Scientist: The target is a 3-hydroxylacyl-ACP dehydratase from Pseudomonadota: MSKQMYDVTTMLPHQKPMLMVSEIVACDDHSLSARACIEKDNPLLEKDGLFPGHAALELLAQASGLFLGLHVAGEARPGAIVSVRNMQVYTPWLSVNDSLMIETRFLGGSESAAMFQGQVMHHQSVVMEAMLTVSSFPEGGMA
The starting design is a 73-residue minibinder: MVKVKKIKQEDSNTVNIEVEDEDGKEYLFSFVFGDYGYYLNITGISSEISSLKLMKIIHEAVKIAEEYLKENQ

Co-folded model of the target and the binder:
Amino acid sequence: MSKQMYDVTTMLPHQKPMLMVSEIVACDDHSLSARACIEKDNPLLEKDGLFPGHAALELLAQASGLFLGLHVAGEARPGAIVSVRNMQVYTPWLSVNDSLMIETRFLGGSESAAMFQGQVMHHQSVVMEAMLTVSSFPEGGMA
Amino acid sequence: MVKVKKIKQEDSNTVNIEVEDEDGKEYLFSFVFGDYGYYLNITGISSEISSLKLMKIIHEAVKIAEEYLKENQ
Repeated sequence: MSKQMYDVTTMLPHQKPMLMVSEIVACDDHSLSARACIEKDNPLLEKDGLFPGHAALELLAQASGLFLGLHVAGEARPGAIVSVRNMQVYTPWLSVNDSLMIETRFLGGSESAAMFQGQVMHHQSVVMEAMLTVSSFPEGGMA
Repeated sequence: MVKVKKIKQEDSNTVNIEVEDEDGKEYLFSFVFGDYGYYLNITGISSEISSLKLMKIIHEAVKIAEEYLKENQ
């Protein structure tokens, strides 16, 4: 099976260290899977180098932004989390160097209010899951 | 840094908390705590808030709600 090769750095407006998703693993008409690693310069780390489980929500937002760029907008756009529902945090703390798999599924909506169901996994365990709504800004709306 | 506007324990594991950020924006959190983790809903998220600030607000809210629940056991 040939791999789909995506360059995440050109698809999202984020820059390191805020850009956390490193590669797209799979994408279809309604879903996207991606990888991330919690790096030592991650801006969401708390004291003692721990990554709070709720902060995985940013990974869902970035993966959802990638989906929108591929299927809806045709190009990456800045976006914001405007709603979080049914968020379950199963693992309250993650650590630097933890490798994560992100899965997001598009539920409907528009660029201004796109709904996703997502989960983040560490190894084979779900760290957190949530339904989120992201809003994309018009071209040139974010610096 | 958040200010607690309202906090109420709804049952043995459920805390509702309303907080205000330094810009005067308000957030309503509904937590249900389990042994290892928690369930959460958030309303009031401004489209202008950065993800960094949002994650910090969530972090402070969960700490306050969890401590409140422990103190009222």
How does it sit?

Colleague: Nothing here has been made or assayed; the structures and effects on binding are all predictions. The binder's fourth strand pairs with a target strand, with Tyr38, Leu40 and Ile42 making backbone hydrogen bonds to the target's Val89, Met87 and Val84. Alongside, the binder's helix covers a patch that includes the target's Pro43, Leu44, His54 and Trp93. This design is our first template.

Scientist: What does a candidate with I42L and I49V do?

Colleague: It comes out ahead in the prediction and becomes the template. Leu42 keeps the backbone bond to the target's Val84 but loses isoleucine's packing there, while the binder's Ile45 gains a backbone bond to the target's Val82. Loop position 49 has no steady contact either way. Longer strand pairing may explain the gain, but neither change can be credited alone.

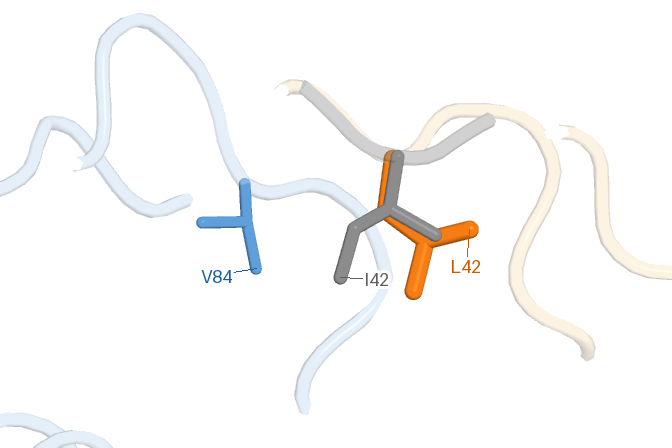
I42L beside the target's Val84, with the old side chain gray, the new one orange and target residues blue. Only one of the repeated predictions is pictured each time, with dashes for its possible hydrogen bonds; the description keeps to bonds found in a majority of the models.

Scientist: And N41D with L52F?

Colleague: That pair is predicted to be harmful. Asp41 keeps asparagine's bond to the target's Asn86 backbone and adds contact with Arg85. In the helix, Phe52 reaches beyond the target's Pro43 and Leu44 to Met18 and Glu58. However, the binder's Ile45 lets go of Val82, which may outweigh those additions.

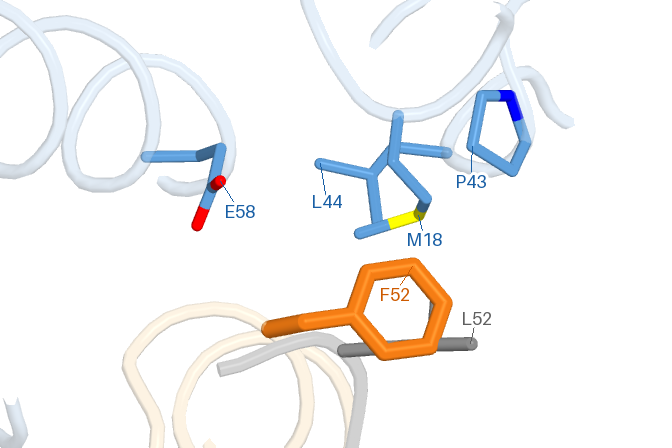
L52F with the target's Met18, Pro43, Leu44 and Glu58.

Scientist: What about E48P and H59F?

Colleague: They come out far behind in the prediction, with no reliable pose to interpret. The binder's Glu48 has no steady target contact, but proline could restrict its loop. His59 normally rests against the target's Glu46, His54 and Trp93.

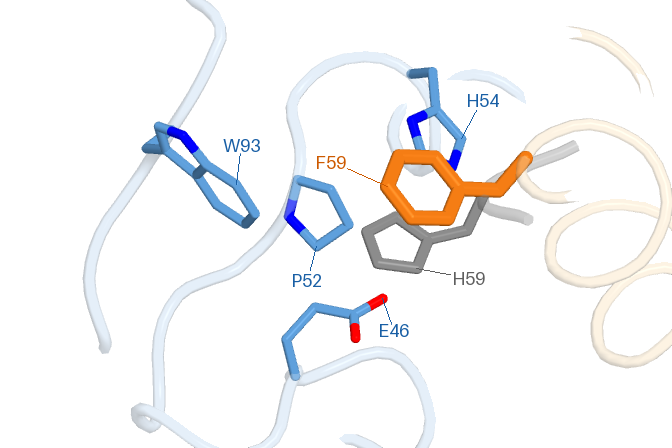
H59F with the target's Glu46, Pro52, His54 and Trp93.

Scientist: Suppose we take H59F alone.

Colleague: It is predicted to be harmless, with no real gain, so the template stays. Phe59 keeps histidine's neighbors and also touches the target's Pro52. Either flat ring seems to fit, which casts suspicion on proline in the previous candidate.

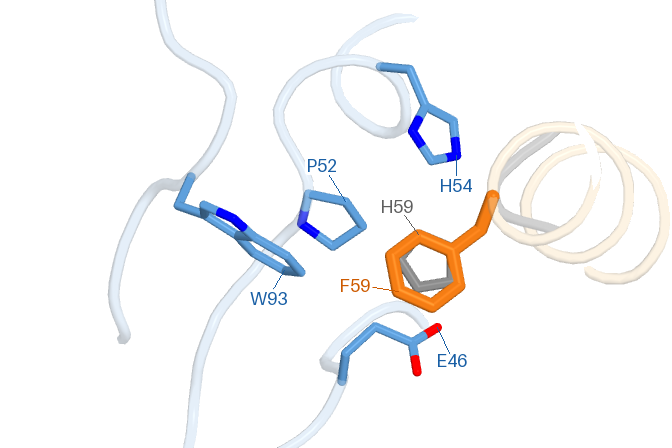
H59F among the target's Glu46, Pro52, His54 and Trp93.

Scientist: And H59F combined with L42V?

Colleague: The prediction puts that far behind. Phe59 retains histidine's contacts, and Val42 both bonds to and packs against the target's Val84. Since H59F alone is neutral, valine is the likely cause, though its contacts don't show why.

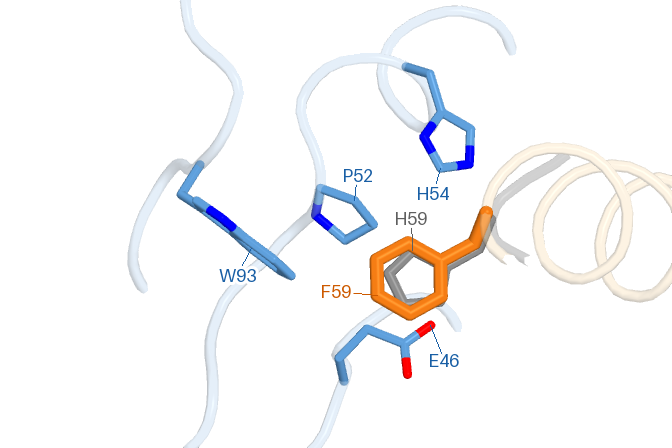
H59F near the target's Glu46, Pro52, His54 and Trp93.

Scientist: How does L52F fare by itself?

Colleague: It is predicted to be very harmful, more so than with N41D. The ring again reaches the target's Met18 and Glu58. The binder's Ile45 loses Val82, while its Val49 pairs with the target's Ile81. The extra bulk appears to rearrange the neighboring loop.

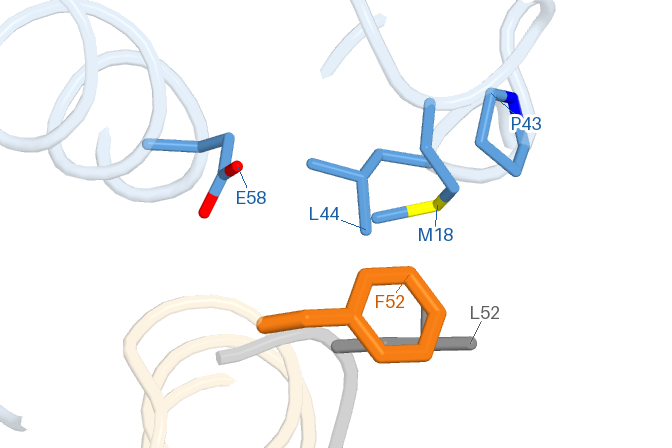
L52F beside the target's Met18, Pro43, Leu44 and Glu58.

Scientist: What happens with T43A and I58V?

Colleague: Together they fall far behind in the prediction. On the strand, Ala43 loses threonine's contact with the target's Arg85. In the helix, Val58 still touches the target's His54. Both side chains shrink, so thinner packing is plausible, but their shares are unknown.

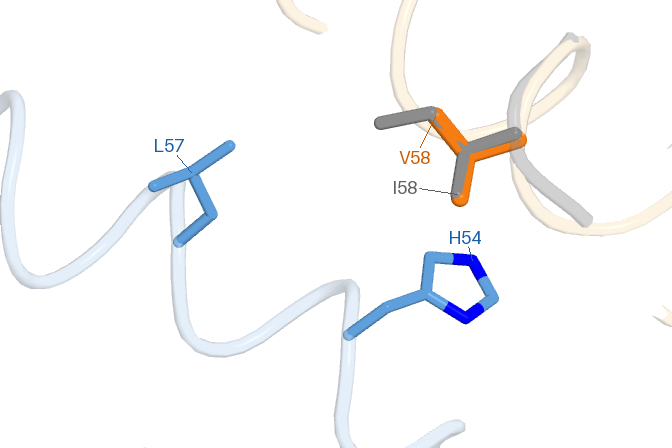
I58V with the target's His54 and Leu57.

Scientist: How about L42M and L54Y?

Colleague: These are predicted to be very harmful, and no trustworthy pose emerges. The template's Leu42 pairs with the target's Val84, and its helix residue Leu54 packs against Ile81. A flexible methionine or a bulky, polar tyrosine might unsettle that region.

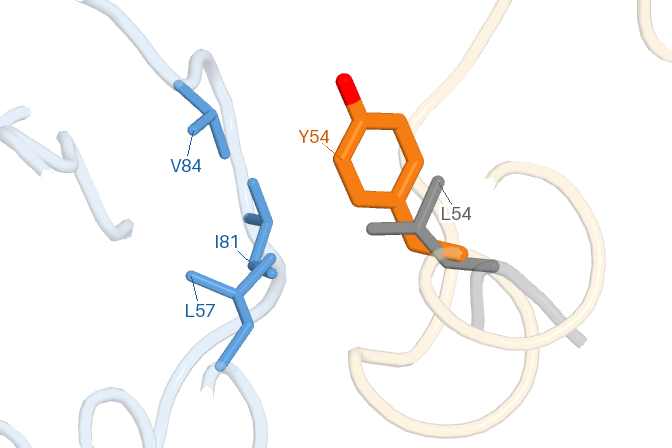
L54Y with the target's Leu57, Ile81 and Val84.

Scientist: What does N41V do?

Colleague: It comes out behind in the prediction. Asparagine hydrogen-bonds to the target's Asn86 backbone, whereas valine only grazes Val84 and Asn86. Valine generally suits strands, but its side chain cannot make that bond, which probably matters more here.

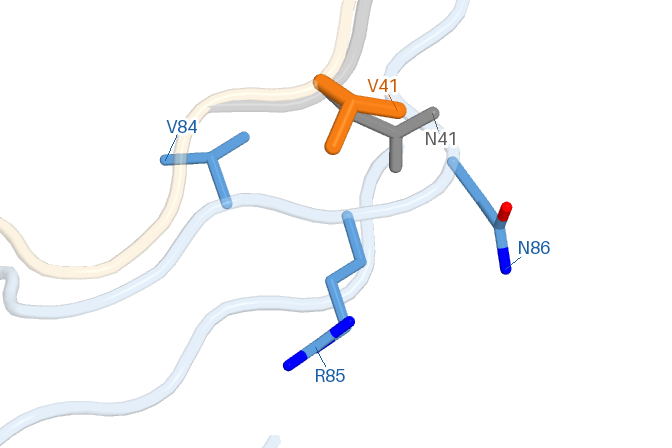
N41V beside the target's Val84, Arg85 and Asn86.

Scientist: And E66R?

Colleague: This change is predicted to be helpful and joins the template. Neither side chain at this helix position steadily touches the target. Elsewhere, the binder's Tyr38 gains contact with the target's Pro92, while its Leu52 loses Leu44 and its Met55 loses His54. The charge reversal may act indirectly; the contacts leave the gain unexplained.

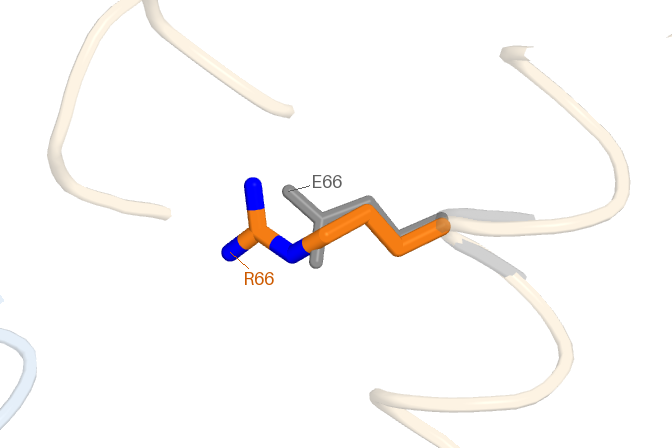
E66R, with no target residue close enough to be drawn.

Scientist: What comes of Y38S with S47W?

Colleague: The candidate lands far behind in the prediction, without a dependable pose. Serine lacks the reach of Tyr38, which hydrogen-bonds to the target's His54 and lies against Val89 and Pro92. Tryptophan adds bulk where the loop's Ser47 meets the target's Phe137. Either could be responsible.

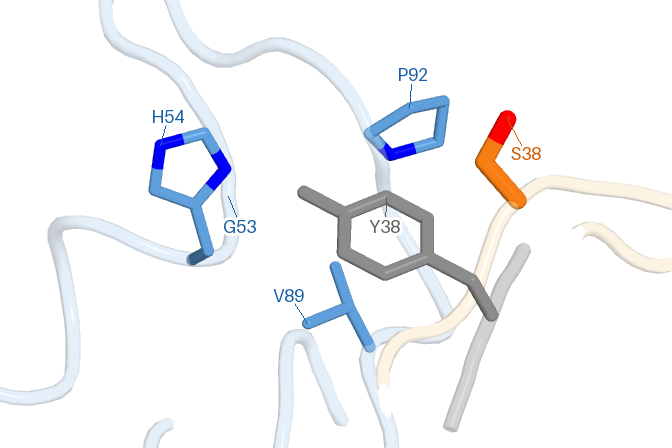
Y38S with the target's Gly53, His54, Val89 and Pro92.

Scientist: And G37Y with Y39Q?

Colleague: They are predicted to be very harmful. Tyr37 packs against the target's Val89 and Tyr90, which glycine only brushes, but the binder's Tyr36 loses Pro92. Gln39 keeps the target's Gln88 while giving up tyrosine's bond and packing with Asn86. Losing glycine's flexibility just before the strand could also cost something.

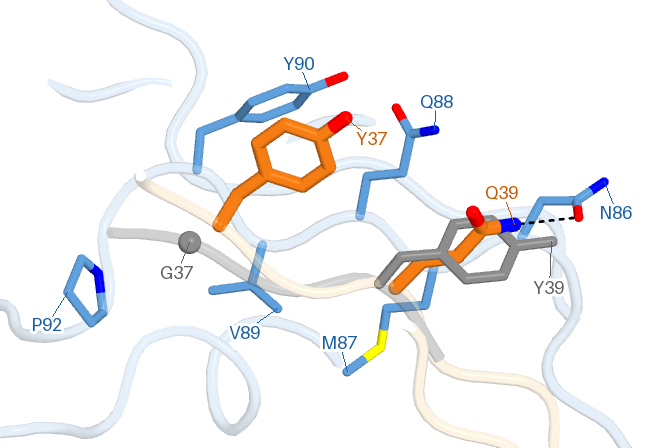
Y39Q and G37Y along the target's Asn86, Met87, Gln88, Val89, Tyr90 and Pro92.

Scientist: How do Y36L and L54F compare?

Colleague: Far behind the template in the prediction. Leu36 hardly reaches the target's Pro92, where tyrosine packs, and the binder's Tyr38 loses that contact too. Phe54 adds the target's Val84 to Ile81, yet the binder's Gly44 loses its backbone bond to Val82. Both ends of the pairing seem to loosen.

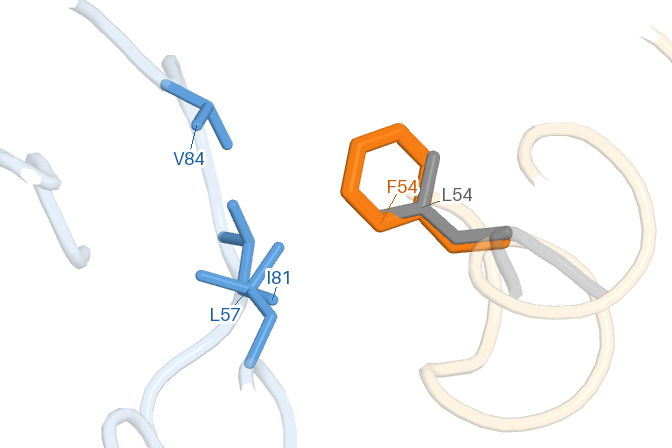
L54F with the target's Leu57, Ile81 and Val84.

Scientist: What if Y39Q comes with T43W?

Colleague: That combination is predicted to be harmful. Gln39 now hydrogen-bonds to the target's Asn86 and Gln88, but lacks tyrosine's packing on Asn86. Trp43, despite its size, loses threonine's contact with Arg85. The Gly44 bond to Val82 also goes, so the added polar contact apparently doesn't compensate.

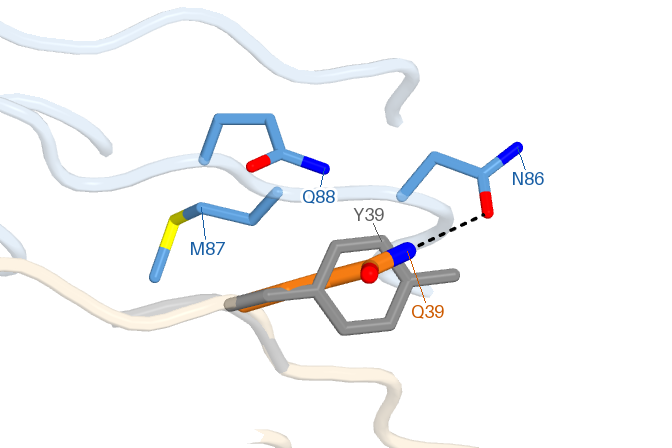
Y39Q beside the target's Asn86, Met87 and Gln88.

Scientist: And I58L?

Colleague: It comes out behind in the prediction. Leucine touches the target's His54 as isoleucine does, and the binder's His59 gains a bond to that histidine, but its Tyr38 loses Pro92. Different branching may shift how the helix sits.

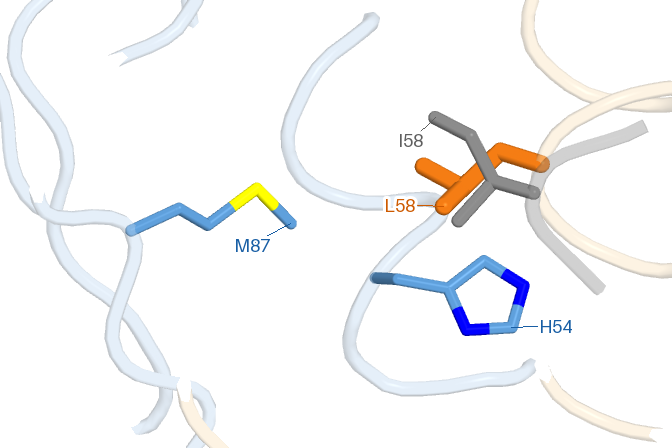
I58L with the target's His54 and Met87.

Scientist: Does L52F behave differently with Arg66 present?

Colleague: It is still predicted to be very harmful. Leu52 now touches just the target's Pro43, and phenylalanine adds Met18, Leu44 and Glu58. But the binder's Gly44 loses Val82 and its Val49 pairs with Ile81, again suggesting a displaced loop.

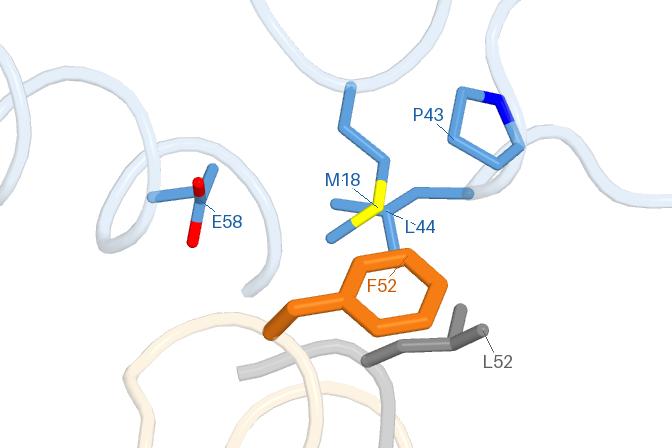
L52F among the target's Met18, Pro43, Leu44 and Glu58.

Scientist: What about L40I and L54M?

Colleague: The prediction places them behind. Ile40 preserves the backbone bond and packing with the target's Met87, and Met54 still meets Ile81. However, the binder's Gly44 and Ile45 both lose their bonds to Val82. Similar hydrophobic residues may therefore still disturb the pairing nearby.

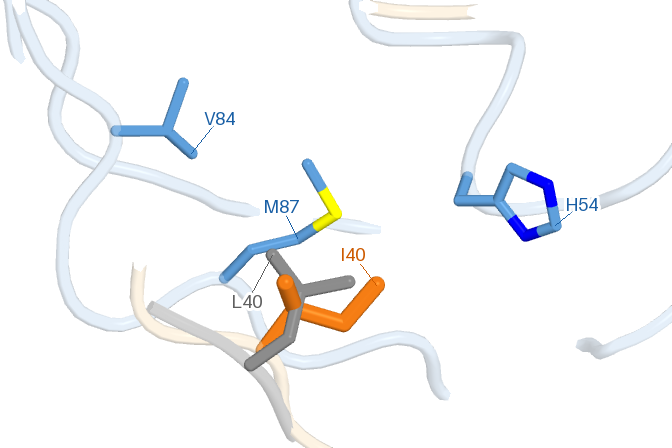
L40I with the target's His54, Val84 and Met87.

Scientist: And L42K?

Colleague: It is predicted to be very harmful. Lysine loses leucine's backbone bond to the target's Val84 and scarcely touches it. The binder's Thr43 bonds there instead, and its Gly44 loses Val82. A charge probably sits poorly in this hydrophobic stretch, shifting the strand.

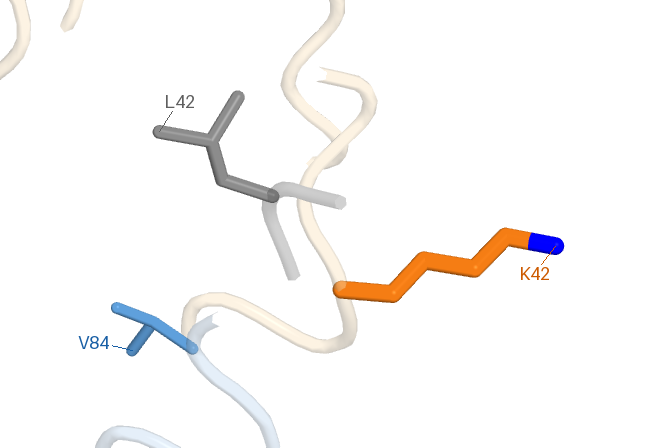
L42K near the target's Val84, with the old binder laid onto the new pose.

Scientist: How does Y38F with L42Q do?

Colleague: It comes out far behind in the prediction. Phe38 keeps the target's Val89 but, lacking a hydroxyl, only packs against His54, and it loses Pro92. Gln42 keeps the backbone pairing and adds a bond to Val84, yet the binder's Gly44 and Ile45 lose theirs to Val82. Either change could contribute.

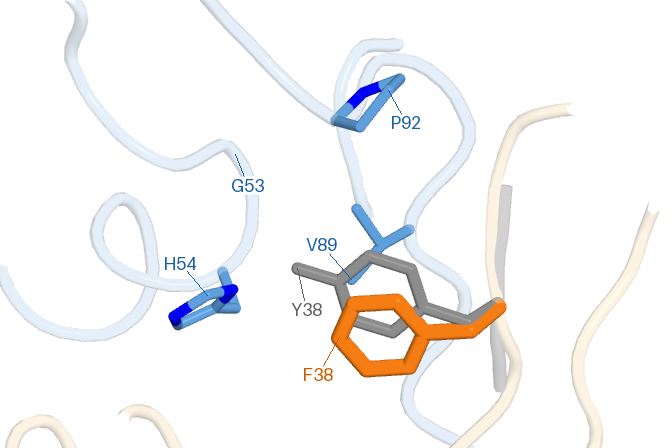
Y38F with the target's Gly53, His54, Val89 and Pro92.

Scientist: Which design is best overall?

Colleague: The template carrying I42L, I49V and E66R, which comes out far ahead of the start in the prediction, with a confidently modelled interface: MVKVKKIKQEDSNTVNIEVEDEDGKEYLFSFVFGDYGYYLNLTGISSEVSSLKLMKIIHEAVKIAREYLKENQ

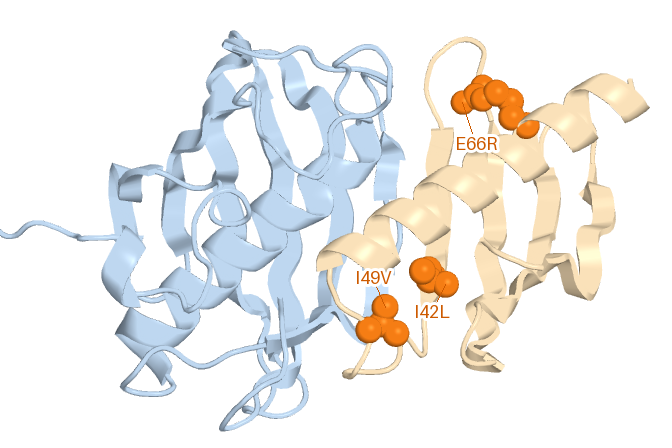
The final complex, with the target pale blue, the binder pale orange and side chains that differ from the start as orange spheres.

Scientist: So what does this target want from a binder?

Colleague: The predictions favor backbone pairing along the target's Val82 to Val89, through binder positions 38, 40, 42, 44 and 45. They favor leucine at 42 and a side chain at 41 that can hydrogen-bond to the target's Asn86 backbone. Tyrosines at 36, 38 and 39, Leu40 and Thr43 look worth keeping, although they are only replaced in combinations.

On the helix, they favor aliphatic packing: Leu52 against the target's Pro43, Leu54 against Ile81, Met55 against Leu44, and Ile58 against His54. Position 59 accepts histidine or phenylalanine, and arginine is preferred to glutamate at 66, away from the interface.

They disfavor phenylalanine at 52, lysine at 42, valine at 41, leucine at 58, and probably valine at 42 and proline at 48. Extra contacts seem a poor trade when they disrupt the pairing with the target's Val82.